Client: A phenylalanine sits on one strand of my target, a DUF6916 domain-containing protein from Gammaproteobacteria, and my nanobody reaches it from both CDR1 and CDR3.

The target is: MQQISQERFTQHQGSQFEVLAAPDYPLQLEAVNSSTPPSPEFEAFSLNFSGPRPHLPQATYVLQHAELGELALFITPVAERGGRIEYESVFVRQRVA

The starting nanobody is: QVQLVESGGGLVQPGGSLRLSCAASGITDDMFLGGWYRQAPGKQRELVARSISVGRIKYADSVKGRFTISRDNDKSTVYLQMNSLKPEDTAVYYCNIIEVQQRGPGGDDSWGQGTQVTVSS

Structure prediction before any mutation:
């Protein structure tokens, strides 16, 4: 499975991801946020998703995206606003040359 | 730098059982999903079983009810329990590890070198 860049996620802000373990549960990518990495060879960013009630428990999920294909993300529910659940996926990983 | 070593293959009679093991090294946490694929001579590699979430497994229709995937986090090992084996299950079995996007340094999926399973009388 190929690594997906922060830039590719940013290009697909606003798009929906299918959760294979819960196929009727759409996750919408709301934001991609940069963070300060621990050192120059690392990158740090987060993805914020939203989805309907009831929330998905914190876990690793295989997602399907029309353009990005299949990917595995660790996803944490972090808030509920306006009847929707907010989620976060935090990245701290070594940069690809 | 994930390295995978499969073991547990062999010759078994129809109706027999085998347990395949896949020892993974270079994995630092439990943020990975394990899977098993197989390839018979002259055929494409096909899915046997893979985790798609905690407690959620996708199995090929041909093995449902007979094969079970599991893992042992303490040993970084993925297992495939194969019961009620049939001649059609004869193939080289490959372990595959899918790492979450958040942790990988980049690169392709990790695969082992394979272990032969032969079911014949």
């Amino acid at each position: 499975m190929q690594q997906i860049s922060q830039e590719r996620f940013t290009q697909h802000q606003g798009s929906q991801f299918e959760v294979l373990a819960a196929p009727d549960y759409p996750l919408q990518l709301e934001a991609v946020n940069s963070s300060t990495p621990p050192s120059p060879e690392f990158e740090a960013f987060s993805l914020n998703f939203s989805g309907p009630r009831p929330h998905l428990p914190q876990a690793t999920y295989v997602l399907q995206h029309a353009e990005l294909g299949e990917l595995a993300l660790f996803i944490t529910p972090v808030a509920e606003r306006g009847g929707r659940i907010e989620y976060e996926s935090v990245f701290v990983r070594q940069r690809v040359a | 730098q994930v390295q995978l070593v499969e073991s547990g293959g062999g010759l078994v009679q129809p109706g027999g059982s085998l347990r395949l093991s896949c020892a993974a090294s270079g994995i630092t946490d439990d943020m990975f999903l394990g899977g098993w694929y197989r390839q018979a001579p002259g055929k494409q590699r096909e899915l046997v079983a893979r985790s798609i979430s905690v407690g959620r497994i996708k199995y090929a229709d041909s093995v449902k009810g007979r094969f079970t995937i599991s893992r042992d986090n303490d040993k970084s090992t993925v297992y495939l329990q194969m019961n009620s084996l049939k001649p059609e299950d004869t193939a080289v079995y490959y372990c595959n590890i899918i790492e979450v996007q958040q942790r990988g340094p980049g690169g392709d999926d990790s695969w082992g070198q394979g272990t032969q399973v032969t079911v014949s009388s």

Consultant: Every structure and outcome here is computed, with no binding measured. Numbering runs sequentially along each chain rather than by an antibody scheme, and all changes are in the binder.

Client: If we make p.Met31Gln in CDR1 and p.Gln102Asn in CDR3, do we lose affinity?

Consultant: Yes, predicted affinity falls sharply. Met31 and Gln102 both lie against the target's Phe74, and Gln102 also hydrogen-bonds to its backbone. The variant has no reliable placement, so contacts cannot explain the loss.

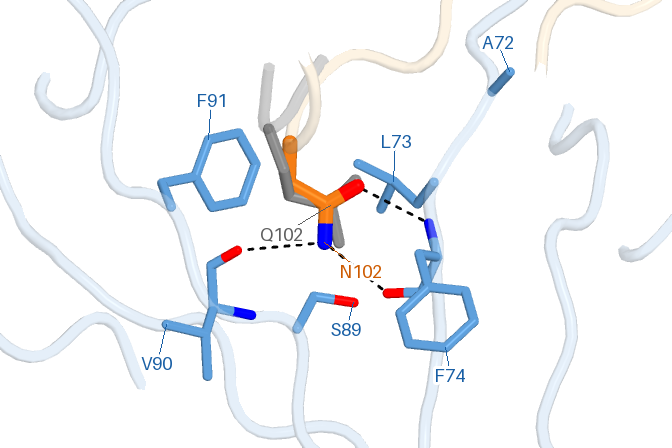
The p.Gln102Asn change near Phe74 and Phe91, with the old side chain gray, the new one orange and target residues blue. Here and below, any dashes link polar atoms that lie close in one sampled model; only those that persist from model to model count as bonds in the text.

Client: Is p.Gln101Phe with p.Gly106Ser, both in CDR3, an upgrade?

Consultant: No, it's a large predicted downgrade, with no dependable pose. Gly106 only grazes the target, but Gln101 hydrogen-bonds to the backbone of target Gln2 and Ile4. A phenyl ring cannot do that, which may contribute.

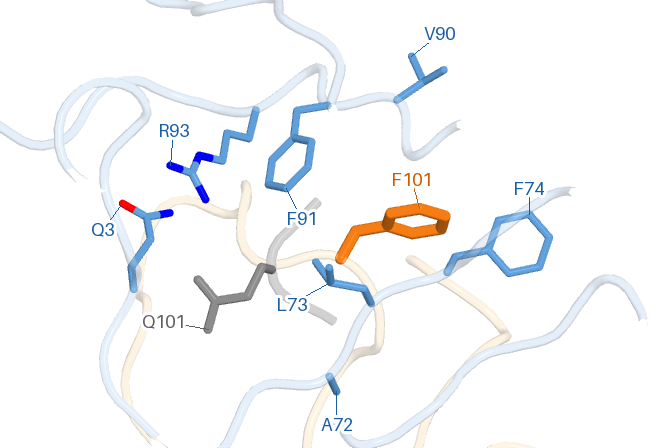
The p.Gln101Phe variant laid onto the earlier pose, near target Gln3, Leu73 and Phe91.

Client: True or false: p.Ser53Leu with p.Arg56Asp, in CDR2, would cost some binding.

Consultant: True, much of the predicted binding is lost. Ser53 rests against target Tyr61, and Arg56 against target Ala21. The variant finds no settled position, so added bulk and reversed charge both remain suspects.

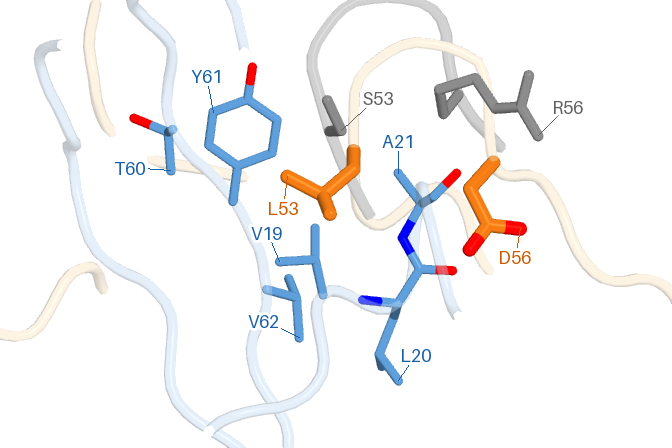
The p.Ser53Leu and p.Arg56Asp changes near target Ala21 and Tyr61.

Client: What do p.Val54Pro in CDR2 and p.Val100Pro in CDR3 do to binding?

Consultant: Improvement, as predicted, making this the working design. Position 54 goes from skimming the target to resting on its Ala59. Pro100 meets target Leu73, whereas valine met Thr60 and Ala72. Binder Met31 also gains a backbone hydrogen bond to Thr60. Proline restricts the backbone and may steady these loops, though neither change is tested alone.

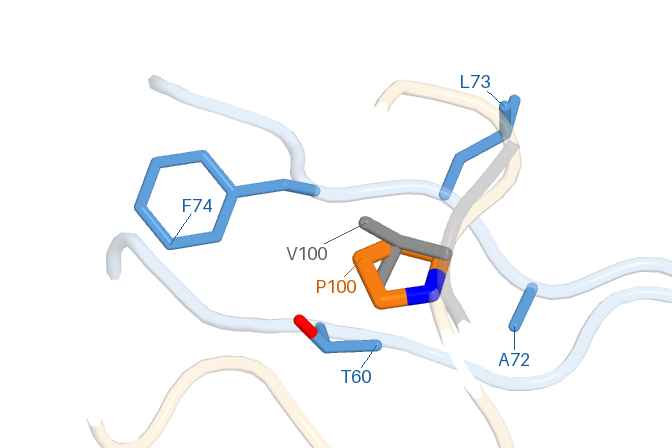
The p.Val100Pro change beside target Thr60, Ala72, Leu73 and Phe74.

Client: Which binds more tightly, the working design or a variant with p.Gln102Val and p.Gly107Phe in CDR3?

Consultant: The working design, by a wide predicted margin. Valine lacks the amide with which Gln102 bonds to target Phe74, and phenylalanine adds bulk where Gly107 just brushes target Met1. Either could matter, as the variant cannot be placed reliably.

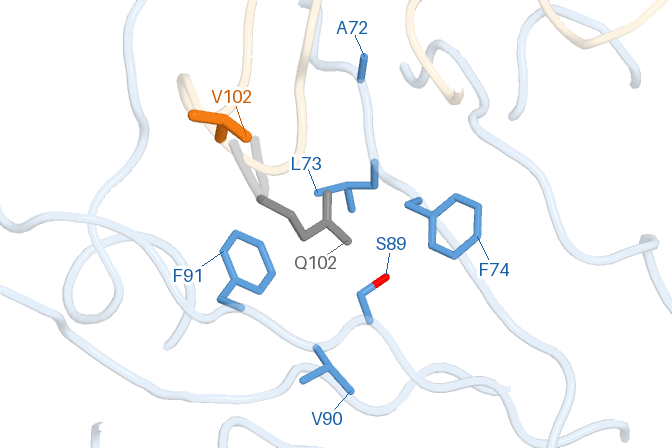
The p.Gln102Val variant laid onto the earlier pose, near target Phe74 and Phe91.

Client: Do p.Leu33Phe in CDR1 and p.Ser51Lys in CDR2 leave the target bound more firmly?

Consultant: No, far less firmly in the prediction. Leu33 leans on target Thr60, while Phe33 keeps no consistent contact. Position 51 only grazes target Val62 either way. A new hydrogen bond from binder Gln102 to target Ser89 evidently does not compensate.

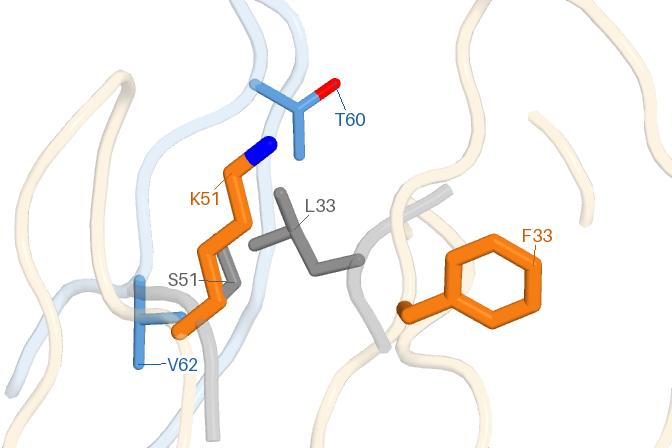
The p.Leu33Phe and p.Ser51Lys changes near target Thr60 and Val62.

Client: If we make p.Met31Gln and p.Gln102Asn with the prolines present, do we lose affinity?

Consultant: No, we gain predicted affinity, and this becomes the working design. Gln31 keeps methionine's contacts with target Thr60 and Phe74. The shorter Asn102 gives up target Leu73 but bonds to the backbone of Val90 as well as Phe74. Binder Arg103 now meets Phe74, and Pro105 bonds through its backbone to target Gln3. This same pair fares badly in the starting design, so its benefit seems to depend on one or both prolines.

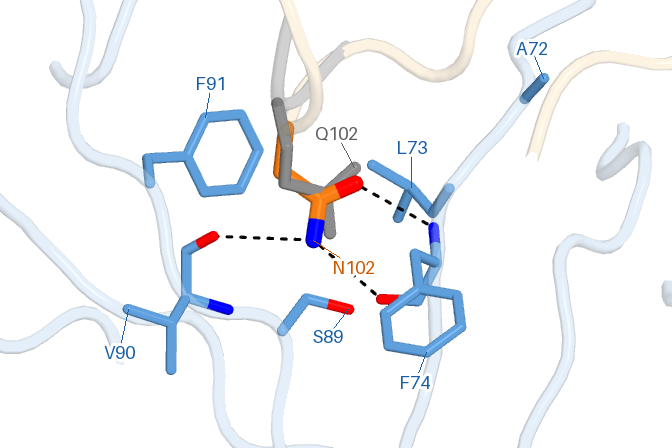
The p.Gln102Asn change beside target Phe74, Val90 and Phe91.

Client: Is p.Ile98Ser with p.Pro100Tyr, both in CDR3, an upgrade?

Consultant: No, it's a steep predicted downgrade, without a trustworthy pose. Ile98 touches target Met1, and Pro100 by now nestles among target Thr60, Ala72, Leu73 and Phe74. Tyrosine may be too large there, while serine offers less nonpolar surface than isoleucine.

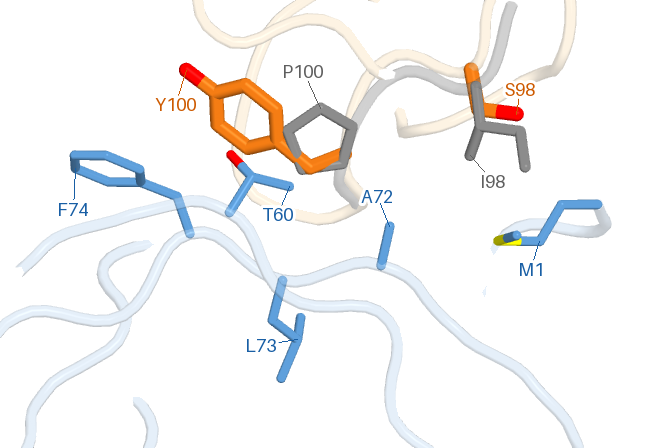
The p.Pro100Tyr and p.Ile98Ser changes near target Met1, Thr60 and Phe74.

Client: True or false: p.Arg50Asn in CDR2 with p.Gly107Arg in CDR3 would cost some binding.

Consultant: True, the predicted loss is large. Arg50 forms a salt bridge with target Glu70, which the short, neutral asparagine cannot replace. Arg107 is as peripheral as the glycine, yet binder Gln101 slips off target Ile4 and Leu73. Both the missing charge pair and a disturbed CDR3 could contribute.

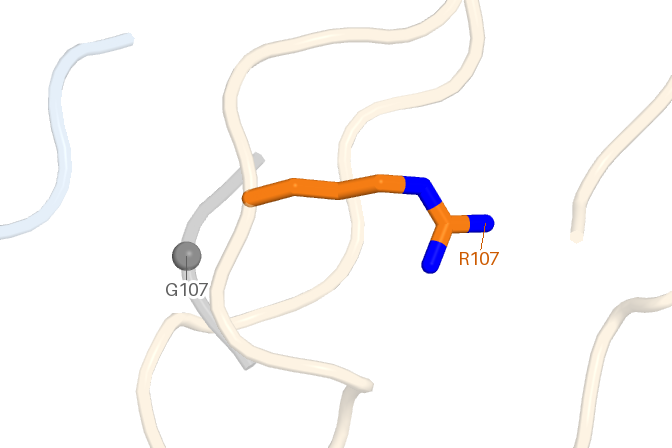
The p.Gly107Arg change with the old binder laid onto the new pose, and no target residue close enough to draw.

Client: What do p.Gln101Trp and p.Gly107His in CDR3 do to binding?

Consultant: Decline, as modelled. Trp101 still touches target Ile4, Leu71 and Phe91 and keeps the backbone pairing with Ala72, but loses the hydrogen bonds to Gln2, Ile4 and Arg93. His107 comes to rest on target Gln3. Nonpolar contact seems a poor substitute for glutamine's bonds.

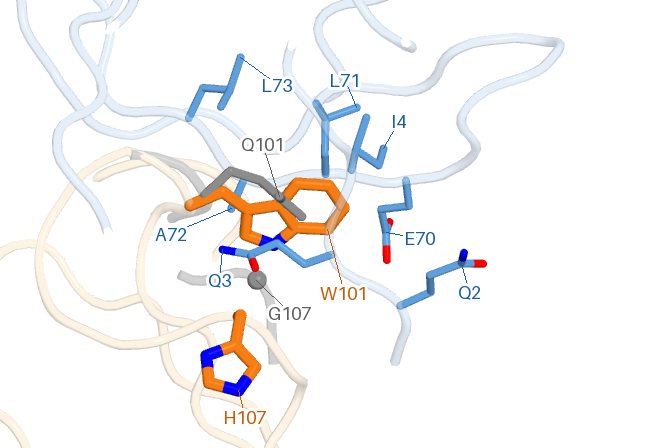
The p.Gln101Trp and p.Gly107His changes near target Gln3, Ile4 and Leu71.

Client: Which binds more tightly, the working design or a variant with p.Leu33Phe in CDR1 and p.Ile52Val in CDR2?

Consultant: The working design, by far, in the prediction. Val52 keeps isoleucine's contacts, and Phe33 extends beyond target Thr60 to Val62 and Ala72. However, binder Gln31 lets go of Thr60 and Phe74, and Pro54 leaves target Ala59. The ring may gain its contacts at its neighbours' expense.

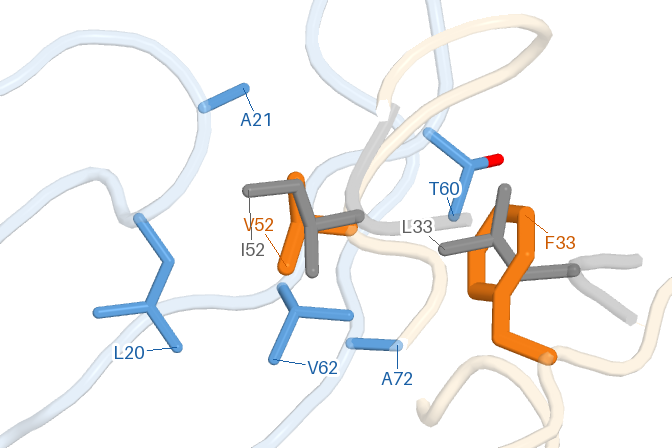
The p.Ile52Val and p.Leu33Phe changes near target Leu20, Thr60 and Val62.

Client: Do p.Ile52Leu in CDR2 and p.Asp108Gly in CDR3 leave the target bound more firmly?

Consultant: Yes, more firmly by prediction, so this becomes the working design. Leu52 stays against target Leu20 and Ala21 and keeps the backbone pairing with Val62, though it stops nestling against that residue. Asp108 only brushes target Met1, and glycine makes no lasting contact. These contacts do not explain the gain.

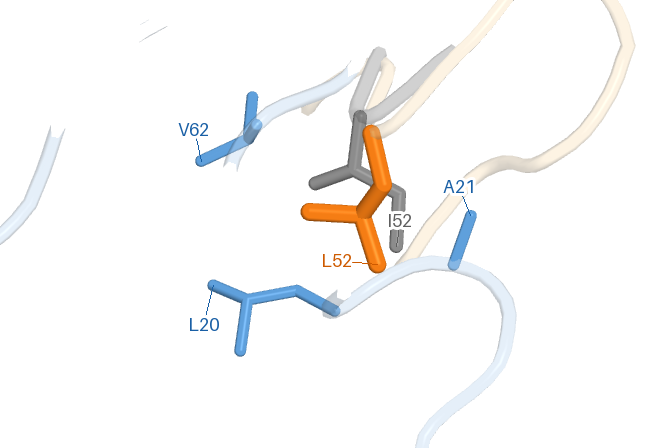
The p.Ile52Leu change beside target Leu20, Ala21 and Val62.

Client: If we make p.Ser53Arg in CDR2 and p.Asn102Tyr in CDR3, do we lose affinity?

Consultant: Yes, predicted affinity drops steeply. Arg53 adds target Ala21 to serine's Tyr61 contact. Tyr102 lies against target Phe74, Val90 and Phe91 without asparagine's hydrogen bonds, and binder Gln101 loses target Ile4 and Leu71. The ring may unseat the loop.

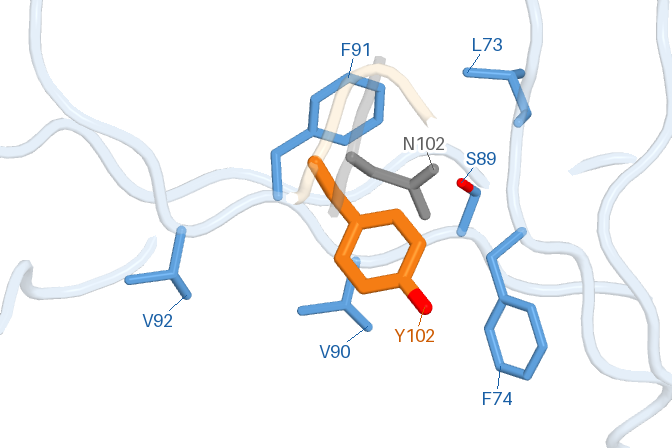
The p.Asn102Tyr change near target Phe74, Val90 and Phe91.

Client: Is p.Asn102Gly with p.Arg103Gly, both in CDR3, an upgrade?

Consultant: No, it's a predicted downgrade. Both positions leave target Phe74. Gly102 instead pairs its backbone with target Val92, and binder Gly104 with target Gln94, while Gln101 loses Ile4 and Leu71. Without these side chains, the loop appears to slide into a less favorable position.

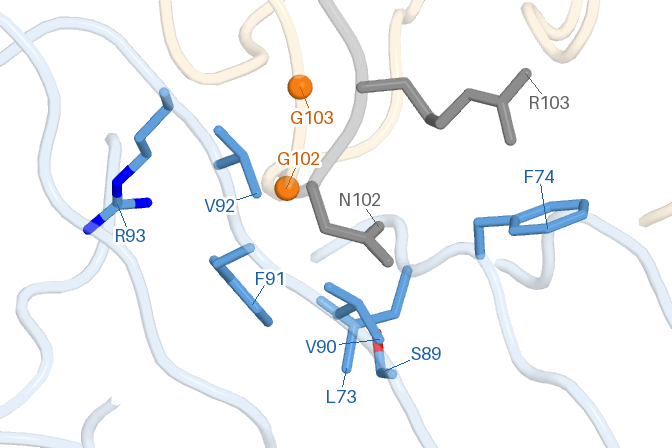
The p.Asn102Gly and p.Arg103Gly changes near target Phe74, Val92 and Arg93.

Client: True or false: p.Asn102Asp with p.Gly107Phe, in CDR3, would cost some binding.

Consultant: True, a great deal of predicted binding is lost. Asp102 keeps the hydrogen bond to target Phe74 but not the one to Val90, perhaps because aspartate lacks asparagine's donor group. Binder Arg103 also leaves Phe74. Phe107 hardly reaches the target, though it could still distort the loop.

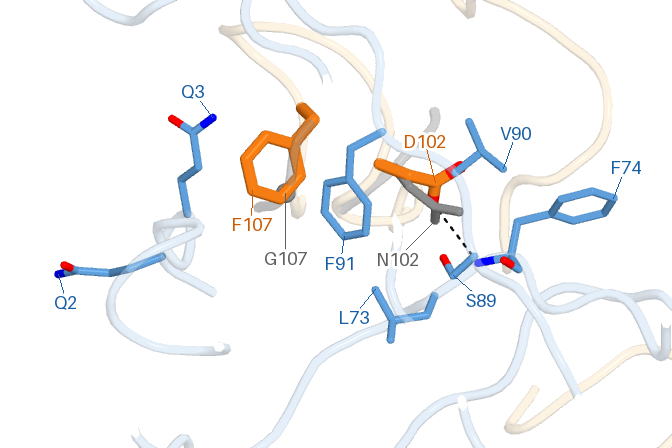
The p.Asn102Asp and p.Gly107Phe changes near target Gln3, Phe74 and Val90.

Client: What do p.Leu33Tyr in CDR1 and p.Gly107Met in CDR3 do to binding?

Consultant: Decline, and the predicted drop is large. Tyr33 keeps leucine's contact with target Thr60 and adds a hydrogen bond to its backbone, while Met107 stays peripheral. Binder Gln101, however, loses target Gln3 and its bond to Arg93, which may outweigh that addition.

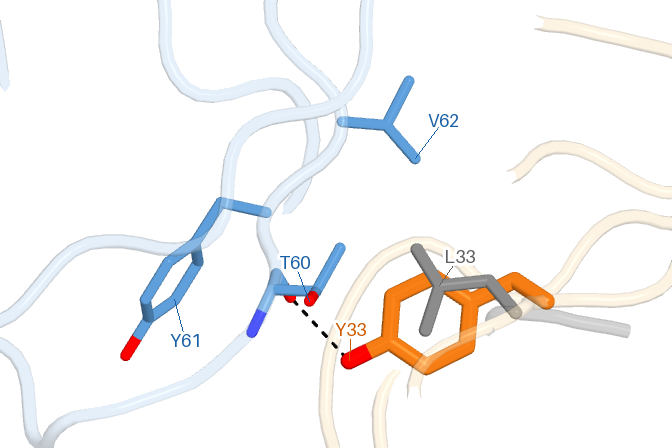
The p.Leu33Tyr change near target Thr60, Tyr61 and Val62.

Client: Which binds more tightly, the working design or a variant with p.Gln31Phe in CDR1 and p.Asn102Phe in CDR3?

Consultant: The working design is predicted to bind much more tightly. Phe31 preserves glutamine's contacts. Phe102 still touches target Phe74, but loses Phe91 and the amide's hydrogen bonds, while binder Gln101 leaves target Gln3 and Ile4. That points toward position 102 without isolating it.

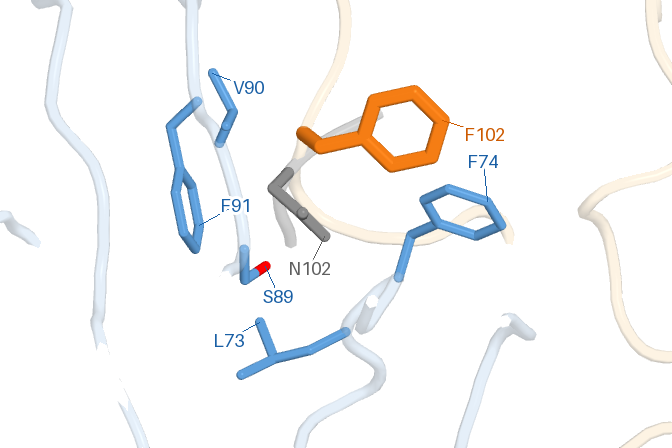
The p.Asn102Phe change near target Phe74, Val90 and Phe91.

Client: Do p.Leu33Phe in CDR1 and p.Pro54Trp in CDR2 leave the target bound more firmly?

Consultant: No, less firmly as modelled. Trp54 trades target Ala59 for a broad patch including Ala21, Pro57 and Tyr61, and Phe33 again reaches target Val62 and Ala72. But binder Gln31 loses its contacts, and Leu52 loses its backbone pairing with Val62. The rings seem to displace more useful interactions.

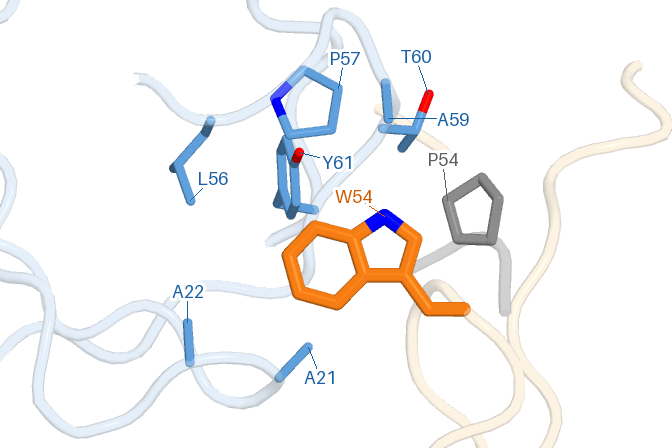
The p.Pro54Trp change near target Ala21, Pro57, Ala59 and Tyr61.

Client: Which design comes out best overall?

Consultant: The one carrying p.Met31Gln, p.Ile52Leu, p.Val54Pro, p.Val100Pro, p.Gln102Asn and p.Asp108Gly. It is predicted to bind far better than the start, with a confidently modelled interface.

Its sequence is: QVQLVESGGGLVQPGGSLRLSCAASGITDDQFLGGWYRQAPGKQRELVARSLSPGRIKYADSVKGRFTISRDNDKSTVYLQMNSLKPEDTAVYYCNIIEPQNRGPGGGDSWGQGTQVTVSS

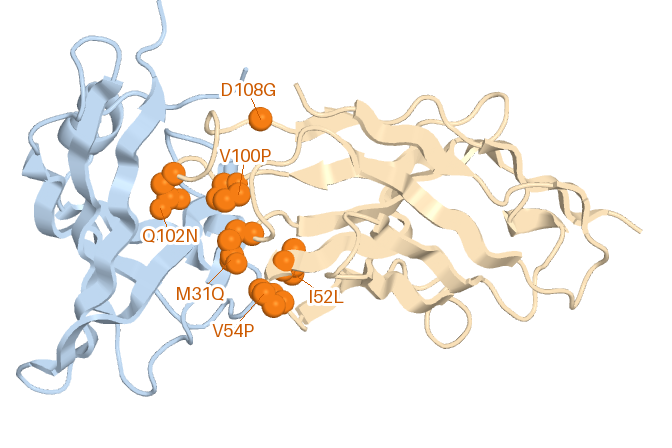
The final complex, with the target pale blue, the binder pale orange and side chains that differ from the start as orange spheres.

Client: So what does this target want from a binder?

Consultant: The predictions favor compact side chains and hydrogen bonds to the target's backbone. In CDR3, that means proline at 100 against target Ala72 to Phe74, glutamine at 101 bonding to Gln2 and Ile4, and an amide at 102. Asparagine there bonds to Phe74 and Val90, and is favored with the prolines present. Arg103 adds contact with Phe74.

In CDR2, they favor Arg50 opposite target Glu70, leucine at 52 against Leu20 and Ala21 with its backbone paired to Val62, small Ser53 by Tyr61, and Pro54 by Ala59. In CDR1, Gln31 and Leu33 cover target Thr60.

They disfavor aromatic rings at binder positions 33 and 100 to 102, and replacing Gly107, even where contacts are gained. Since every change comes paired with another, these preferences are inferences from recurring patterns.